# Fitting a minibinder to a viral peptidase S74 protein

How should a small protein cover a surface that is oily in the middle and charged at the edges? This site, on a peptidase S74 domain-containing protein from Marseilleviridae, offers a helix rich in leucine, isoleucine and valine, with loops and a short strand nearby. Burying hydrocarbon is generally favorable, but any polar group covered along with it gives up water and needs a new partner.

Target sequence: MENARELDVDTEKLQNISVKTYELGGVKDYGIVPSELEEIFPELVVKNAKGEAVGIRHLSLISLLLAEVQRLSKKLDELE

Starting binder, 74 residues: MEELLREVVEELEKAMESPKLSPEKRMIVARIRKVVDLVEEIIKSMPESSEESNEAIKEVLRRLLKILRRLLSS

The binder meets the target mainly through its second and third helices. Each design mutates the incumbent, the best binder so far. All structures and binding effects here are computed estimates that only experiments could confirm.

## 1. R31Q

Might R31Q, on helix 2, be expected to bind the target more poorly?

Result: No; predicted binding is similar.

Binder R31 lies against target Q15 and L72, near the like charge of target R71. Glutamine keeps that packing, removes the charge, and hydrogen-bonds to target K75 and, through the backbone, Q15. Binder L38 also reaches target I32. These attractive changes bring no clear gain, so the starting design remains the incumbent.

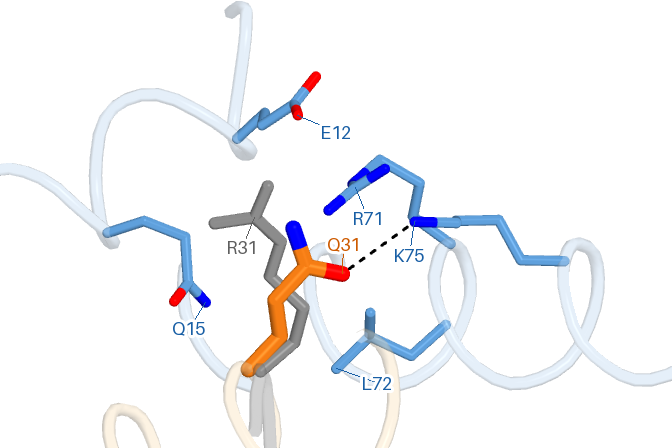
R31Q near target Q15, R71, L72 and K75, with the old side chain gray, the new one orange and target residues blue. Each close-up shows one of several predicted models, with close polar atoms joined by dashes; the description keeps to bonds found in a majority of the models.

## 2. E40Q

Does the E40Q design lose affinity for the target?

Result: No, computed affinity is preserved.

Neither glutamate nor glutamine makes a lasting target contact from this helix 2 position, which may be why removing the charge matters little. The incumbent stays.

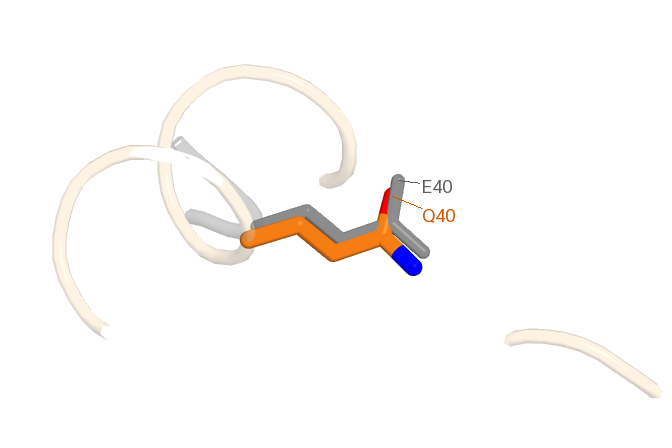
E40Q, with no target residue close enough to draw.

## 3. R31Y and S74D

Is the design with R31Y and S74D a stronger binder than the incumbent, or a weaker one?

Result: A weaker one, by prediction.

Tyrosine trades packing against target Q15 for T11 and L14, keeps L72 and hydrogen-bonds to E68, while binder I28 loses target K75. At the binder's tail, D74 places a negative charge near target E80. Either the rearrangement or the repulsion could be responsible, and neither mutation is kept.

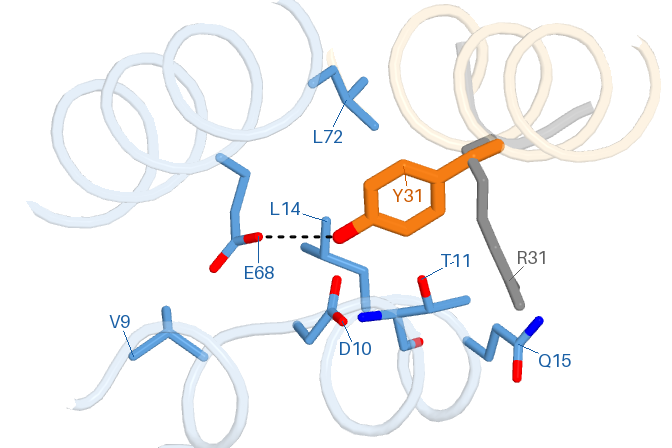
R31Y among target T11, L14, Q15, E68 and L72.

## 4. V60T and L64I

Should we expect poorer binding from V60T and L64I, both on helix 3?

Result: No; modelled binding is much the same.

Threonine, shaped like valine but more polar, retains target L66 and loses L65. Isoleucine meets target V69 as leucine does, and binder L38 picks up target I32. Preserving size seems to limit the disturbance. Both mutations are left behind.

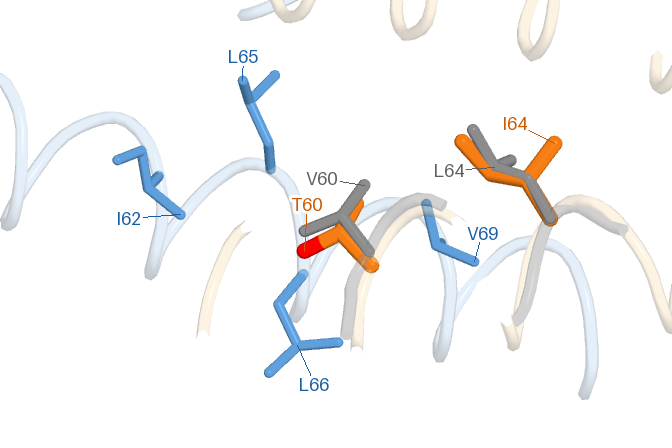
V60T and L64I facing target I62, L65, L66 and V69.

## 5. K34F and L38G

Do K34F and L38G, on helix 2, cost the binder affinity?

Result: Yes, a loss is predicted.

Phenylalanine still rests on target Q15, but the hydrogen bond to the target's I17 backbone disappears. Glycine has no side chain to replace leucine's packing against target I17 and L65. New contacts, including a salt bridge from binder R31 to target E68, apparently cannot compensate. We cannot divide the blame, and the incumbent stands.

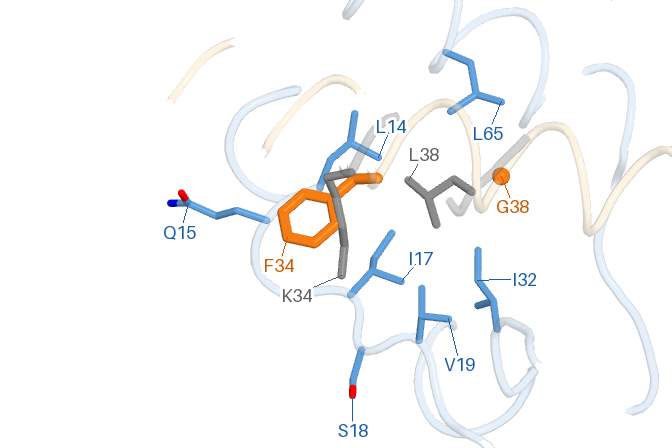
K34F and L38G beside target Q15, I17, I32 and L65.

## 6. V35I

Which better describes V35I: stronger than the incumbent, or weaker?

Result: Neither; it is predicted to bind equivalently.

Adding a carbon at this helix 2 position shifts its contact from target L65 to E68 and V69. That looks like an even exchange, and valine stays.

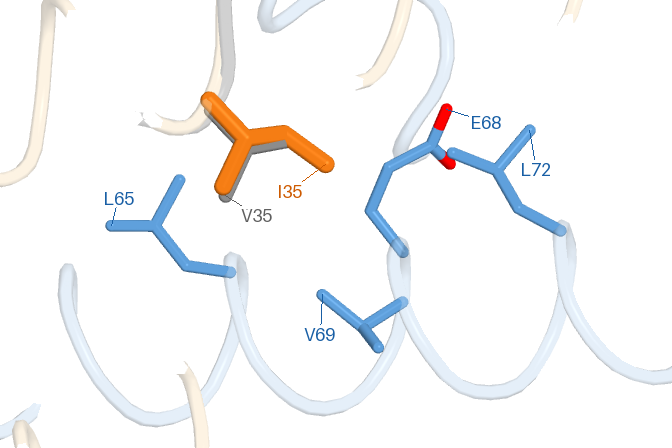
V35I opposite target L65, E68, V69 and L72.

## 7. R31M

Might the R31M design bind more poorly?

Result: No; similar binding is expected.

Flexible, uncharged methionine lies along target Q15, L72 and K75, with a backbone hydrogen bond to Q15. As with glutamine, removing the charge near target R71 brings no clear benefit, suggesting that this repulsion is a minor burden. Arginine stays.

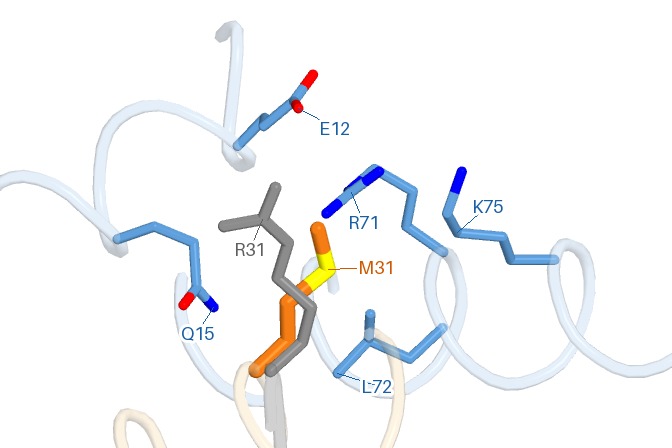
R31M near target Q15, R71, L72 and K75.

## 8. E41A

Does E41A, on helix 2, lose affinity for the target?

Result: No, it gains predicted affinity.

Glutamate presses against target V19, G31 and I32, none of which can balance its charge. Alanine keeps the contacts with target V19 and I32, plausibly without the cost of stripping water from a carboxylate. Nearby, binder K44 gains a salt bridge to target D29, and binder L38 meets target I32, so a smaller side chain may also help its neighbors settle. E41A becomes the incumbent.

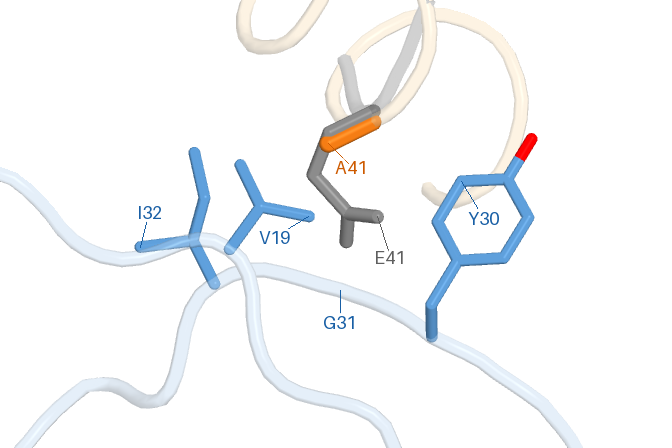
E41A against target V19, Y30, G31 and I32.

## 9. A56L

Does adding A56L make a stronger binder or a weaker one?

Result: Neither; computed binding is equivalent.

From helix 3, alanine touches target I62, and leucine extends to target L59 as well. There is evidently room for more hydrocarbon, but filling it earns no clear reward. The mutation is not kept.

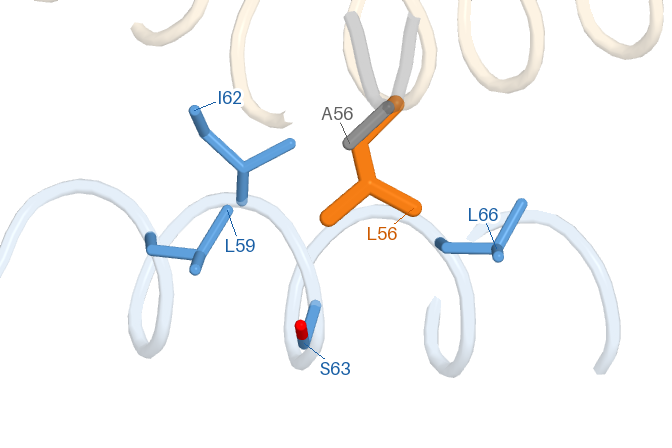
A56L beside target L59, I62, S63 and L66.

## 10. I32F

Would we expect I32F, on the binder's helix 2, to weaken binding?

Result: No; the prediction is about the same.

Isoleucine only grazes target L72, whereas the larger ring settles against V69 and L72. Meanwhile, helix 3 loses contacts with target L59, L65 and L72, which may offset the local gain. The incumbent is unchanged.

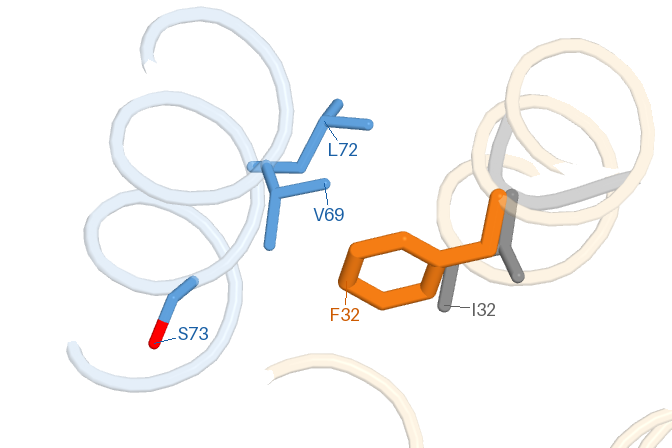
Binder I32F near target V69, L72 and S73.

## 11. E40Q and S45A

Is affinity lost when E40Q and S45A come together?

Result: No, predicted affinity rises.

Binder E40 now brushes target Y30, while glutamine has no stable partner. At the end of helix 2, serine's hydrogen bond to target H58 gives way to alanine packing against that residue. Alanine favors helices, and a hydrogen bond that competes with water may be worth little. The neutral outcome of E40Q in design 2 hints at S45A, but that test uses a different incumbent, so the credit stays with the pair. Both join E41A in the new incumbent.

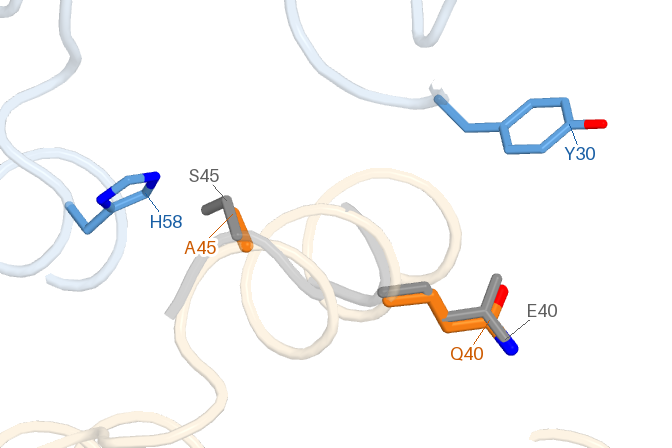
S45A and E40Q with target Y30 and H58.

## 12. K44R and L71I

With K44R and L71I, is the binder stronger or weaker than the incumbent?

Result: Neither; the two are modelled as equivalent.

On helix 2, arginine reproduces lysine's salt bridge to target D29 and its contact with Y30. On helix 3, isoleucine takes leucine's place against target L76. Similar chemistry appears to do similar work, and neither mutation is adopted.

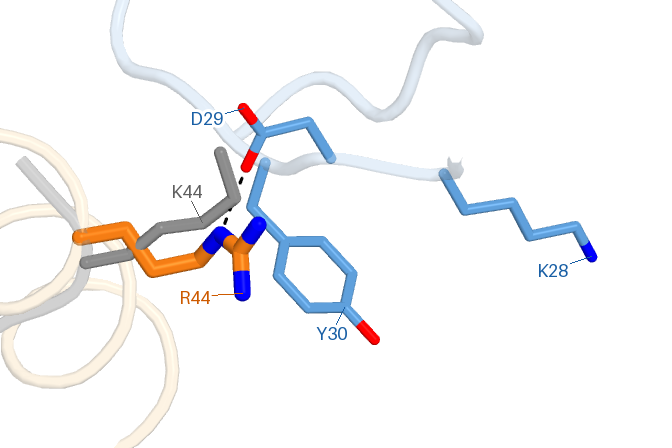
K44R beside target K28, D29 and Y30.

## 13. L38I

Might L38I be expected to bind more poorly?

Result: No; predicted binding holds level.

Isoleucine preserves leucine's contacts with target I17, I32 and L65 and adds L61. Binder Q40 also gains a hydrogen bond to target Y30. This hydrophobic cluster seems to accept either isomer, and leucine stays.

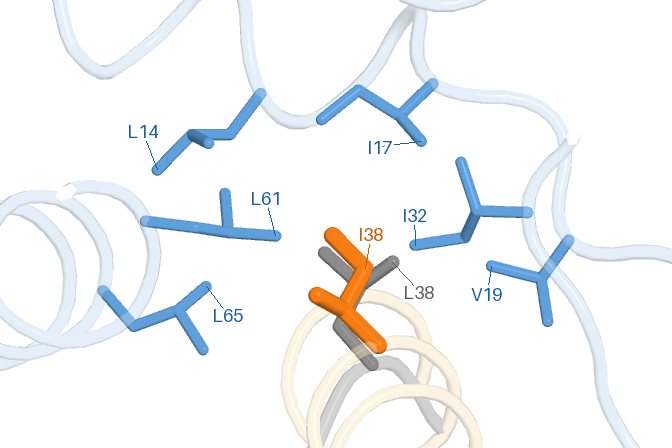
L38I among target I17, I32, L61 and L65.

## 14. I32V

Does the binder lose affinity with I32V?

Result: No, affinity is expected to be preserved.

Both side chains merely skim target L72, so there is probably little to lose by trimming a carbon. Binder V60 lets go of target L65 without evident cost. The incumbent remains.

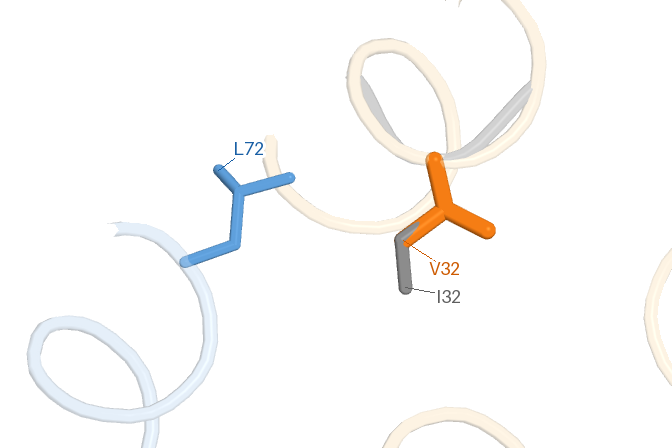
Binder I32V next to target L72.

## 15. L38Y and K44R

Which describes L38Y with K44R: a stronger binder, or a weaker one?

Result: A far weaker one, by prediction.

Tyrosine keeps leucine's partners, adds target L14 and V19, and hydrogen-bonds to the target backbone at L14 and I17. R44 retains target D29 and Y30, while binder R31 loses a backbone hydrogen bond that it makes to target Q15 in the incumbent.

These contacts alone do not explain so large a drop. Since K44R is tolerated in design 12, suspicion falls on fitting a bulky, polar-tipped ring into an aliphatic cluster, though L38Y is not tested alone. Both mutations are discarded.

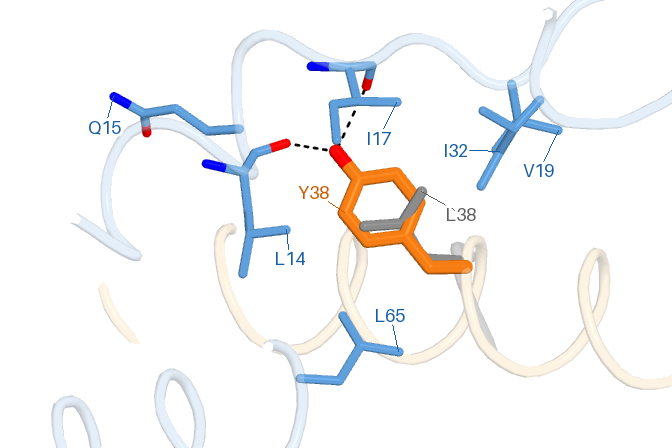
L38Y among target L14, I17, V19, I32 and L65.

## 16. L38G and K44P

Should L38G with K44P bind more poorly?

Result: Yes, far poorer binding is expected.

Glycine gives up the packing against target I17, I32 and L65, leaving only glancing contacts. Proline loses the salt bridge to target D29 and, lacking a backbone NH, may disturb helix 2. Binder R31 and K34 also lose their hydrogen bonds to target Q15 and I17. Either mutation could contribute, and neither is kept.

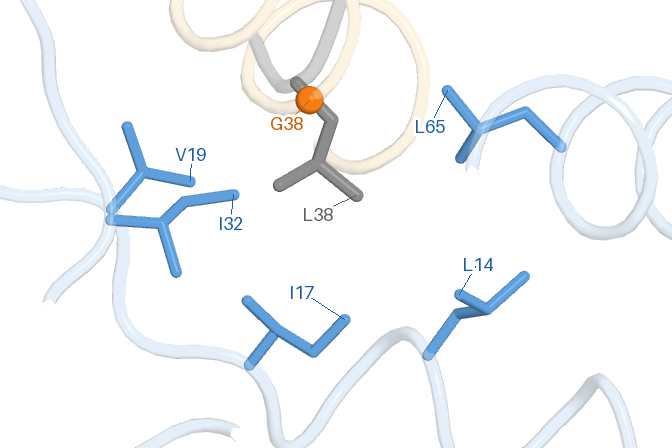
L38G near target L14, I17, V19, I32 and L65.

## What does this target want?

The best design is number 11, carrying E40Q, E41A and S45A. It is predicted to bind far better than the start, and its interface is modelled with confidence.

Final sequence: MEELLREVVEELEKAMESPKLSPEKRMIVARIRKVVDLVQAIIKAMPESSEESNEAIKEVLRRLLKILRRLLSS

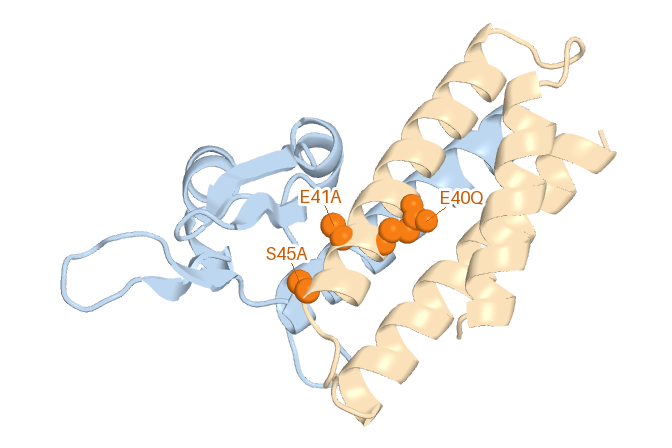
The final complex, with the target pale blue, the binder pale orange, and the E40Q, E41A and S45A side chains as orange spheres.

The predictions favor an aliphatic center. Binder L38 sits among target I17, I32 and L65, while binder I28, I42, I57, V60, L64, I67 and L71 follow the target helix. Position 38 accepts leucine or isoleucine. Glycine and tyrosine there are best avoided, as is proline at 44, although each appears only alongside another mutation.

Toward the end of helix 2, the predictions favor small, nonpolar side chains: alanine at 41, facing target V19 and I32, and alanine at 45, facing target H58, the latter tested together with Q40. Around the rim, the modelled interface pairs polar groups. Lysine or arginine at binder 44 meets target D29, binder R70 meets target D77 and E80, and binder K34 hydrogen-bonds to the target's I17 backbone.

Binder position 31 tolerates arginine, glutamine or methionine, but tyrosine there combined with aspartate at 74 is disfavored. Extra bulk at binder 32, 35 or 56 brings no clear advantage. Overall, the predictions favor side chains sized to the space available, with charges facing opposite charges and kept off the oily patches.